# Substitutions in a minibinder against a polymorphic toxin type 15 domain-containing protein

The target was a polymorphic toxin type 15 domain-containing protein from Enterobacterales.

Target sequence, possibly a single domain: MDPLGLAGCSTLTVNKPKILSNPNLSDAERKFLEREFRIKQNALSRAAKRGELVWSPSTHDVRISSLQNPYRKAVAERYERMFDKAPDLSKLNADHPVDLIVGGSAAQRLKMLNESINKSVGSSLKNAGRKAGLKAGDKISEIIFI

Starting binder sequence: SKKKKAKKAEKVAMMKEFMAEEYQDMLDDGEIEEDDDLEDSVELVVGVFRSYAGDSPEPKEVLELAKEALLAEMEEAAQ

The two are predicted to dock like this:
């Protein structure tokens, strides 16, 4: 219940992907992974500001692959048309920019995102929500990555 | 070569159009807003396509040229 009509005061503190702290990354690898992380951070932060984030722990198990595989194929086809060769998508996932576990739509537009970043953020969101004791339907007004 | 330059220019133009579509999609999704810094917003858009390019030199060059073309077009439209 939100008597003021504002997103609740719930701030979710979430661990950053550990790979971003790896001292063995080259400068180029670090810059790439940091940009990939910022894409997720922006999507989640802006959705929180719009009042759209809702703890939804059971929904991430639903039929999401039916859109992800066609999207991945479309990305590969576009790349091949432009550059006359197959892209290497082996380290990328077709990602829901706002994760389903925090209320993102299964039908939202997808993006290819680095697999390590995507999986780490998803896992960290799940862990943070559980540690915070969130119940399904609880609103999240802010996500802070540490 | 003259043929390679024409083919590259076509790839750059096509990539710029894909970036413009992505920019609009990001506005519609709320990932960026019209009042955001334009260069920052375009860097996010370009980032989507950089994930596809990996380390390949030609895709990287096409992306950078397309970014520059998109920025120039958008700055002109803002005047």
């Amino acid at each position: 219940m939100d008597p003021l009509g504002l997103a609740g005061c719930s701030t979710l503190t979430v661990n950053k992907p550990k790979i971003l702290s790896n001292p063995n990354l080259s400068d180029a690898e670090r810059k790439f992974l940091e940009r990939e992380f910022r894409i997720k951070q922006n999507a989640l932060s802006r959705a929180a500001k719009r009042g759209e984030l809702v703890w939804s722990p059971s929904t991430h198990d639903v039929r999401i692959s039916s859109l992800q595989n066609p999207y991945r194929k479309a990305v590969a086809e576009r790349y091949e048309r432009m550059f006359d060769k197959a892209p290497d998508l082996s380290k990328l996932n077709a990602d829901h920019p706002v994760d389903l576990i925090v209320g993102g739509s299964a039908a939202q537009r997808l993006k290819m995102l680095n697999e390590s970043i995507n999986k780490s953020v998803g896992s960290s969101l799940k862990n943070a929500g559980r540690k915070a004791g969130l119940k399904a339907g609880d609103k999240i007004s802010e996500i802070i990555f540490i | 070569s003259k043929k390679k330059k024409a083919k590259k220019a076509e790839k750059v133009a096509m990539m710029k159009e894909f970036m413009a579509e992505e920019y609009q999609d990001m506005l519609d999704d709320g990932e960026i807003e019209e009042d955001d810094d334009l260069e920052d917003s375009v860097e996010l858009v370009v980032g989507v396509f950089r994930s596809y390019a990996g380390d390949s030199p030609e895709p990287k060059e096409v992306l950078e040229l397309a970014k520059e073309a998109l920025l120039a077009e958008m700055e002109e439209a803002a005047q």

All structures and binding effects described here were computed, and none was measured.

## Helix 1 acids and the hydrophobic patch

The predicted verdict on binder substitutions D25->E + E31->D + R50->N was essentially unchanged binding relative to the reference, meaning the best design so far. The pose shifted: E25 paired with target R78 instead of R109, and D31 bridged target R46 and K111 instead of R109 and K111. N50 removed a positive charge near target R35, but binder K11 and M15 stopped resting against target M82. Gains and losses may have cancelled, and the starting design remained the reference.

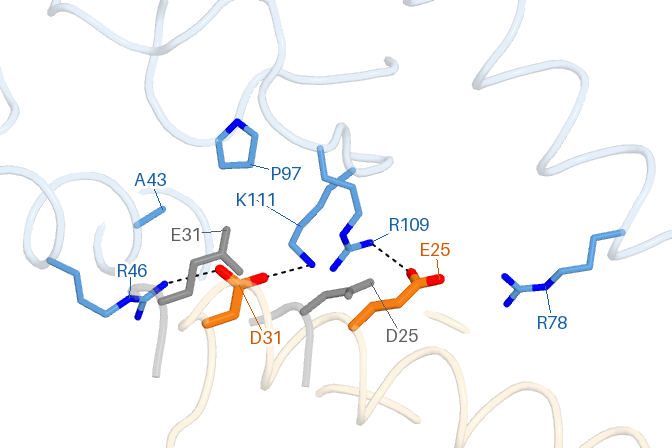
E31->D and D25->E near target R46, R78, R109 and K111, with old side chains gray, new ones orange and target residues blue. In every panel, a dashed line is a polar contact in that particular model; the text goes by what most predictions agree on, which may be fewer bonds.

In simulations of the complex, D25->N + Y52->L + S56->D was predicted to bind more favorably than the reference. In a binder loop, D56 turned a hydrogen bond with target K85 into a salt bridge, and binder E21 gained one with target R78. These pairs plausibly outweighed N25 losing the charge pairing with target R109 and the smaller L52 losing target M112. All three substitutions were carried forward.

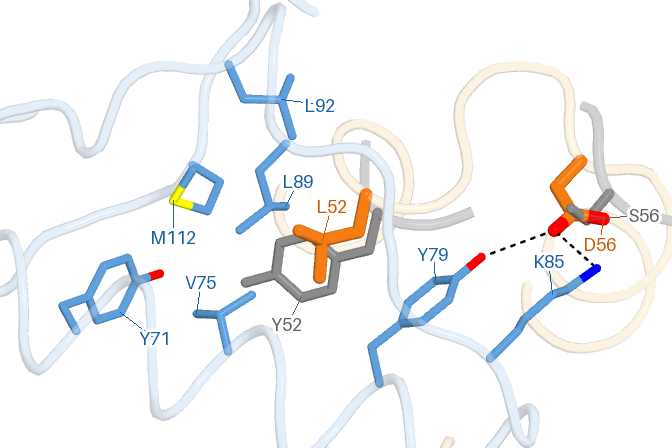
Y52->L and S56->D beside target V75, Y79, K85 and M112.

Versus the reference, N25->K + D29->Q + V62->W was predicted to be the weaker binder. Q29 still touched target R109 but gave up the salt bridge, while K25 put a positive charge against that arginine. W62 met target F83, as valine had. Binder E21 and E22 also lost salt bridges, suggesting that a less acidic helix 1 suited this basic surface poorly.

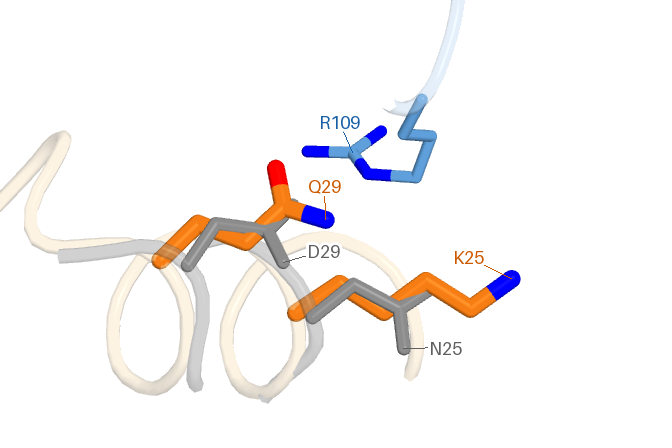
D29->Q and N25->K beside target R109.

With L52->Y + P59->V, modelled binding improved. The restored tyrosine on helix 2 reached target L89, L92 and M112 as well as V75 and Y79, which leucine had already touched. On helix 3, V59 added target Y79 to proline's contact with F83. Fuller coverage of this hydrophobic patch probably helped, though neither substitution was tested alone. This mutant became the reference.

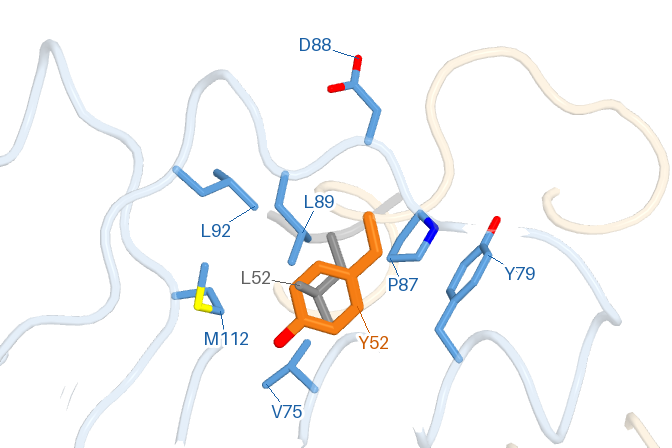
L52->Y among target V75, Y79, L89, L92 and M112.

## Helix 2 and the loop before it

The E31->D + S51->D mutant was computed to be a much weaker binder than the reference. The shorter D31 kept its bridge to target K111 and added R46, but lost target N42, A43 and P97. D51 gave up serine's contact with target F32 and sat close to target E36, where like charges would be expected to repel. Either change could have been costly.

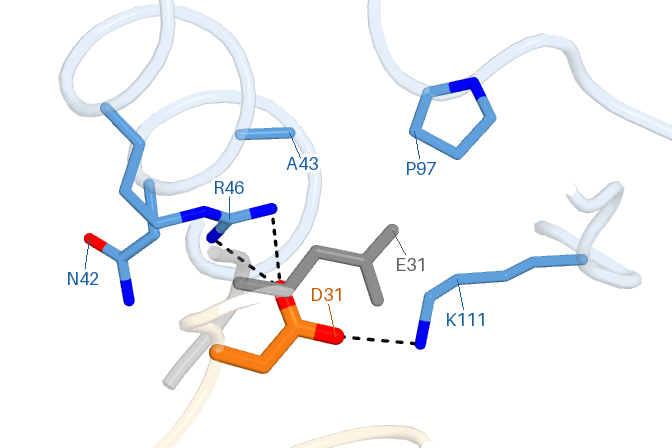
E31->D among target N42, A43, R46, P97 and K111.

The E43->D + G47->A mutant showed greatly improved predicted binding. Where E43 had only grazed target R35, D43 lay against it and formed a salt bridge. A47 made only light contact, though alanine may have steadied helix 2 better than glycine. Binder M26 and L44 also gained target I39, and binder R50 exchanged its proximity to target R35 for contact with F32. Both substitutions entered the reference.

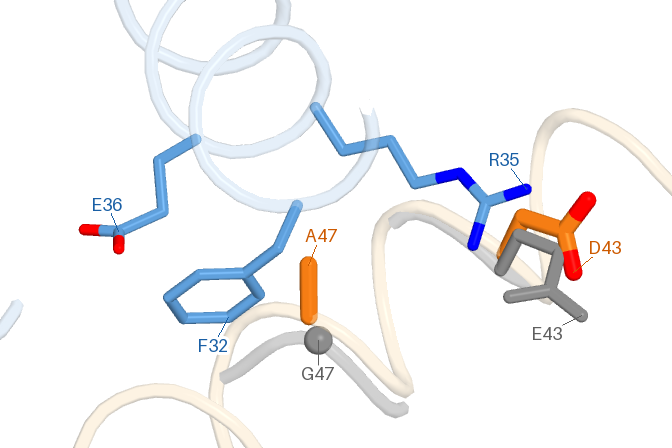
E43->D and G47->A facing target F32, R35 and E36.

For L44->F + V48->A, the computed verdict was sharply reduced binding. F44 retained target R38 and I39 but lost leucine's contact with R35, and A48 lost valine's faint touch on target I39 and K111. Binder M26 also left target I39. A rigid ring beside a shortened neighbor may have fitted this surface less closely, and neither was kept.

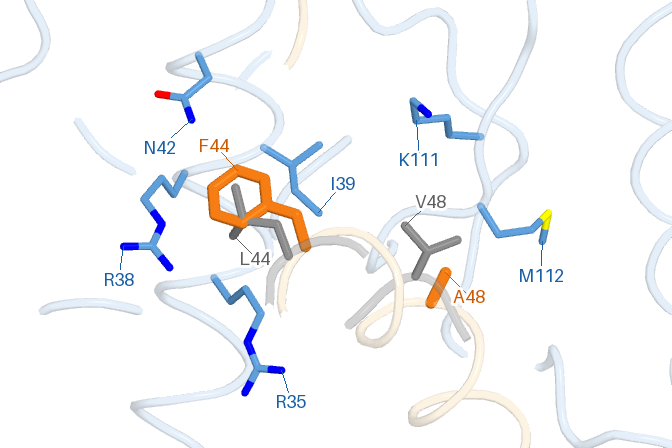
L44->F and V48->A near target R35, R38, I39 and K111.

In simulations, M14->L + S51->H was predicted to bind far less favorably than the reference. L14 touched target M82 as methionine had. H51 left target F32 but hydrogen-bonded to target E36 and the M112 backbone. Meanwhile, binder E21, N25 and M26 lost interactions with target R78, R109 and I39, respectively. Accommodating the larger histidine perhaps displaced helix 1.

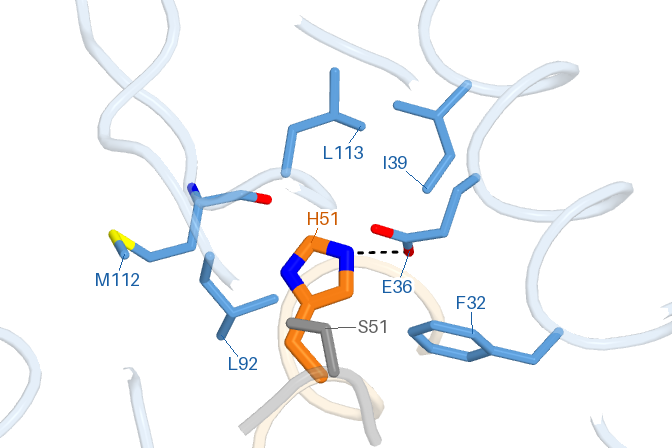
S51->H among target F32, E36, L92 and M112.

Against the reference, L44->Q + D56->E was expected to be the weaker binder. Leucine had lain across target R35, R38 and I39, whereas polar Q44 merely brushed target N42 and R46. E56 preserved the salt bridge to target K85, making the lost hydrophobic contact at binder position 44 the likelier cause.

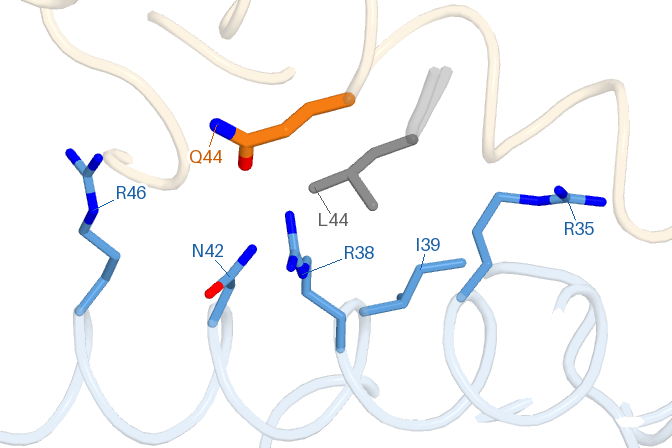
L44->Q near target R35, R38, I39, N42 and R46.

## Around target R78, R109 and K111

With N25->R + A53->S, predicted binding suffered badly. R25 stayed against target R109 but lost asparagine's hydrogen bond and brought a positive charge close to target K111. S53, like alanine, hardly reached target Y79. Repulsion was a reasonable explanation, consistent with the earlier mutant carrying lysine at binder position 25.

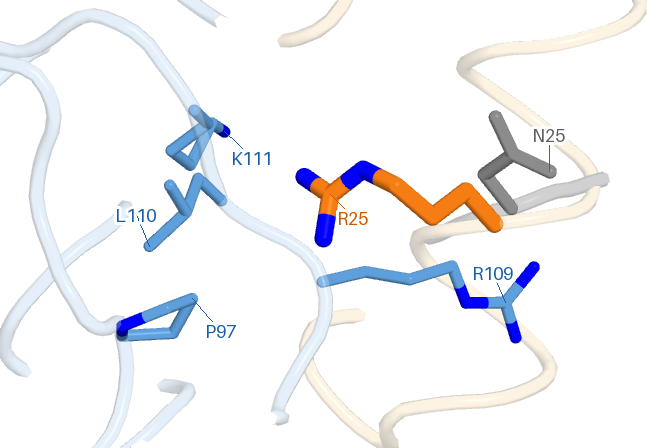
N25->R beside target P97, R109 and K111.

The F18->L + N25->E mutant was about level with the reference in modelled binding. L18 preserved the contacts with target R78 and M82, so an aromatic ring seemed dispensable there. E25 replaced a hydrogen bond to target R109 with a salt bridge, and binder E22 and E31 also paired with that arginine, while binder E21 lost target R78. The extra pairing brought no evident benefit, and the reference stood.

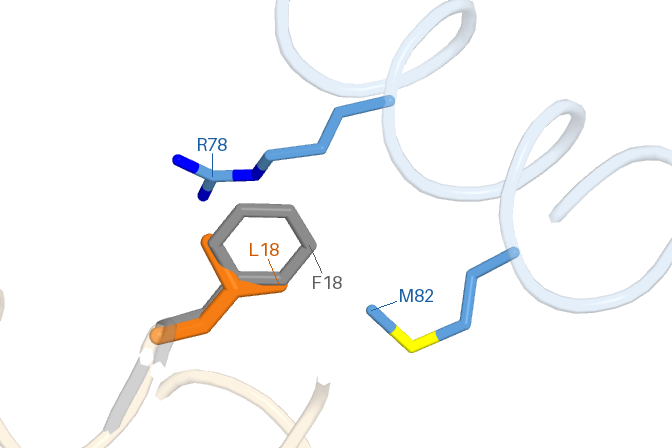
F18->L against target R78 and M82.

The D29->E + D40->S + R50->K mutant showed much weaker computed binding. E29 maintained the bridge to target R109, and S40 lost only a marginal contact with target R38. Binder K50, however, lost arginine's contact with target F32 and lay near the like-charged target R35. That repulsion, together with looser contacts at binder N25, M26 and D43, may have contributed.

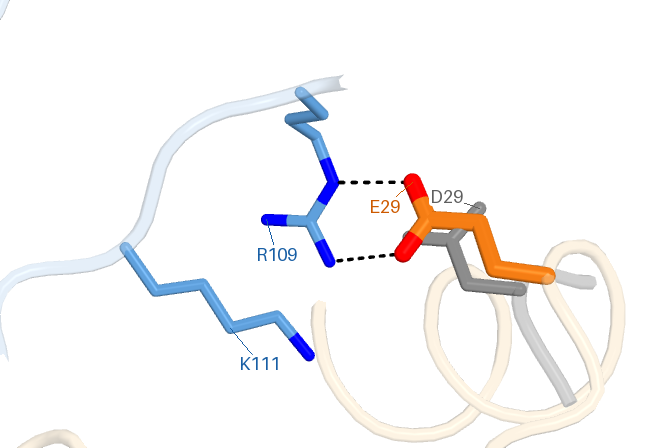
D29->E beside target R109 and K111.

The predicted verdict on I32->V + V48->I was little change in binding. Position 32 in the binder loop only skimmed target R46 with either residue. The larger I48 made fuller contact with target I39 and K111 than valine had. There appeared to be room for an extra carbon but little reward, so the reference was retained.

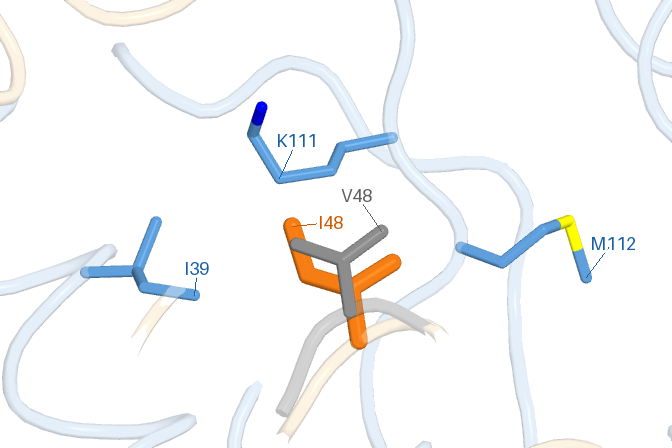
V48->I near target I39, K111 and M112.

## The loops, helix 3 and the charged rim

In the modelled complex, D40->F + A53->R was expected to bind far less favorably than the reference. F40 settled against target R38, which aspartate had scarcely reached, and R53 traded a glancing contact with target Y79 for one with D88. Binder N25, M26 and E31 lost interactions. Making the binder more positive may have hurt against this basic site, but the local contacts offered no clear explanation.

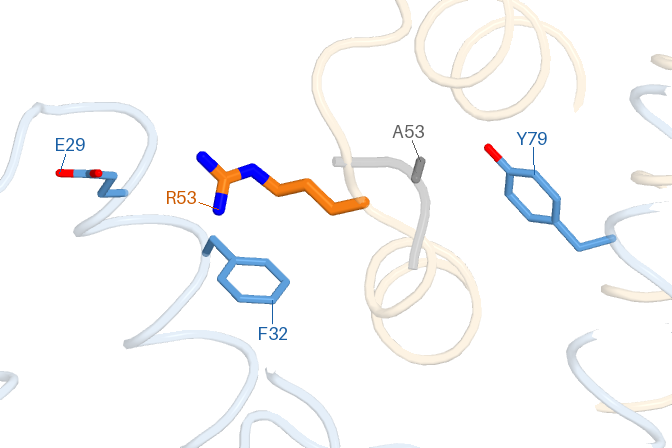
A53->R with target E29, F32 and Y79.

Versus the reference, V59->I + V62->F was predicted to be much the weaker binder. Both helix 3 positions still touched target F83, and binder K11 gained a salt bridge with target D84. The contacts did not explain the decline, although the earlier mutant with a large aromatic at binder position 62 had also fared worse.

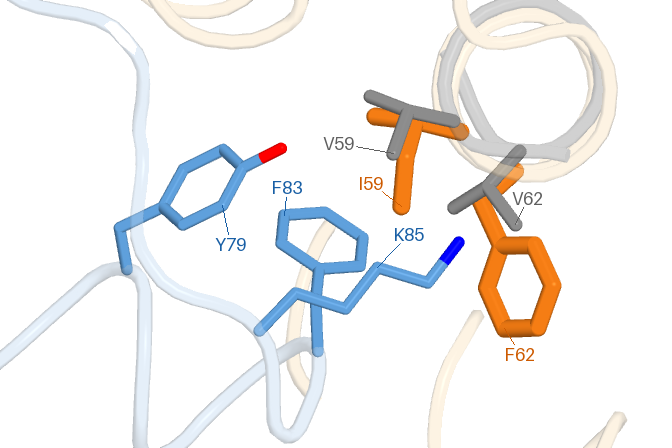
V59->I and V62->F near target Y79, F83 and K85.

For G30->D + R50->G, computed binding suffered heavily. Loop residue D30 leaned on target R46 and bridged to target R50, both of which glycine had only grazed. On helix 2, binder G50 nearly lost target F32, and binder Y52 lost target L92. New salt bridges apparently could not compensate, and removing a loop glycine while placing one in a helix may also have strained the fold.

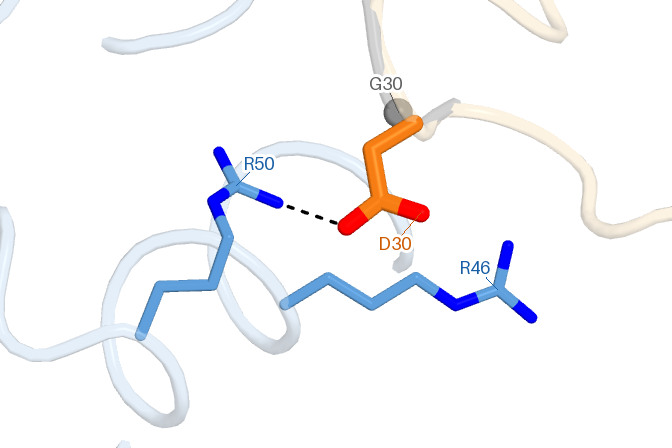
G30->D beside target R46 and R50.

The E31->D + D36->E mutant was modelled as a far weaker binder than the reference. D31 held target K111 but lost glutamate's contacts with target N42 and A43, while binder E36 lost aspartate's salt bridge to target R46. Both substitutions preserved charge, which suggested that side-chain length mattered in this loop.

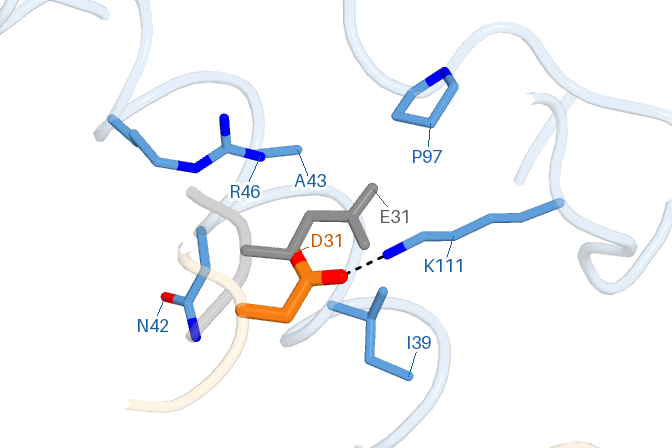
E31->D near target N42, A43, R46 and K111.

The E21->K + D56->S mutant showed reduced predicted binding. Reversing the charge at binder position 21 removed its salt bridge with target R78. S56 offered target K85 a hydrogen bond in place of a salt bridge, and binder E58 lost its pairing with that lysine too. Poorer charge complementarity was the likely cost.

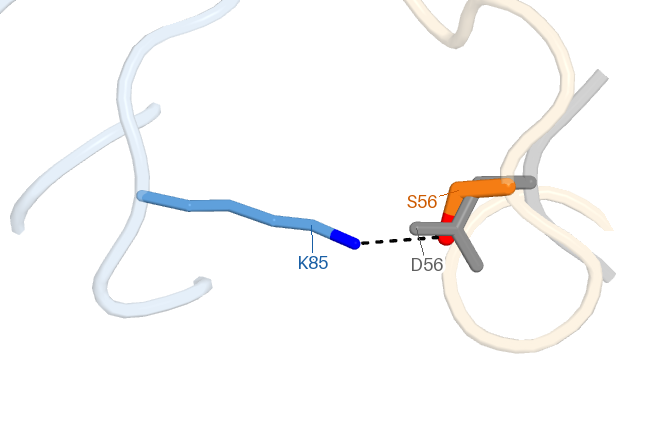
D56->S beside target K85.

On E22->Q + D28->E, the computed verdict was roughly unchanged binding. Neutral Q22 lost the salt bridge to target K111, while the longer E28 formed one with target R109, where aspartate had made no lasting contact. One helix 1 charge pair may have replaced the other, and neither substitution was adopted.

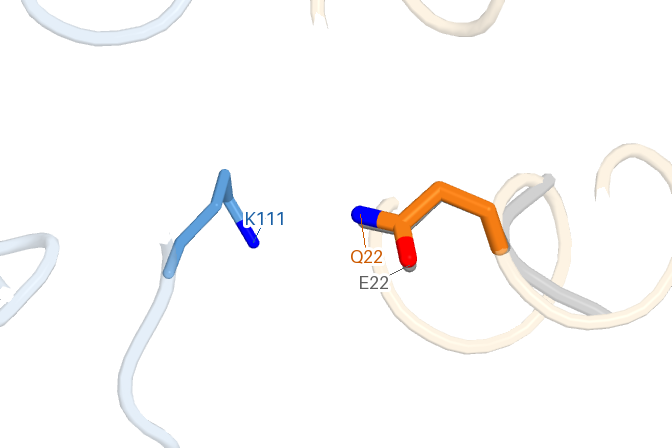
E22->Q beside target K111.

## The whole interface

The best design overall carried D25->N + E43->D + G47->A + S56->D + P59->V. It was predicted to bind far better than the starting design, with a confidently modelled interface.

Final binder sequence: SKKKKAKKAEKVAMMKEFMAEEYQNMLDDGEIEEDDDLEDSVDLVVAVFRSYAGDDPEVKEVLELAKEALLAEMEEAAQ

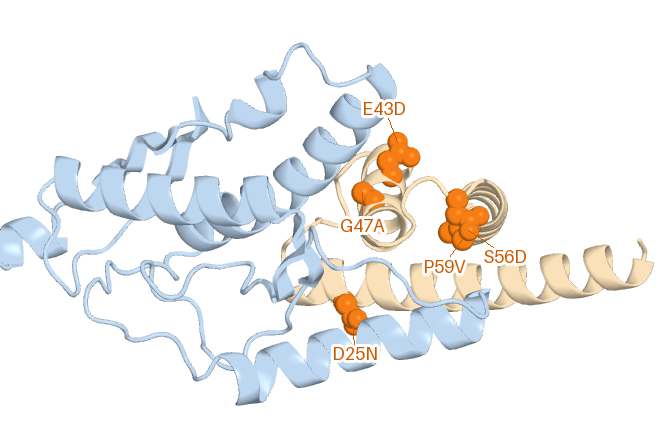
The final complex, with the target pale blue, the binder pale orange and side chains that differ from the start as orange spheres.

The predictions favored a binder that met this target's basic residues with well-placed acids. Binder E21 paired with target R78, E22 and E31 with target K111, D29 with target R109, D36 with target R46, D43 with target R35, and D56 and E58 with target K85. Reach seemed to matter alongside charge, with aspartate favored at binder positions 36 and 43 and glutamate at 31, although D31 was tolerated in a shifted pose.

They also favored closely fitted nonpolar contacts: binder Y52 across target V75, Y79, L92 and M112, binder L44 and M26 on target I39, and compact valines at binder positions 59 and 62 on target F83. Binder M14, M15 and F18 covered target M82. Along helix 2, the preferred design had small residues at 47 and 51 and arginine at 50.

The predictions argued against positive charge at binder positions 21 and 25, a polar or aromatic residue at 44, an acid or a bulky ring at 51, and large aromatics at 62. Because every mutant combined substitutions, these preferences for individual positions remained inferences.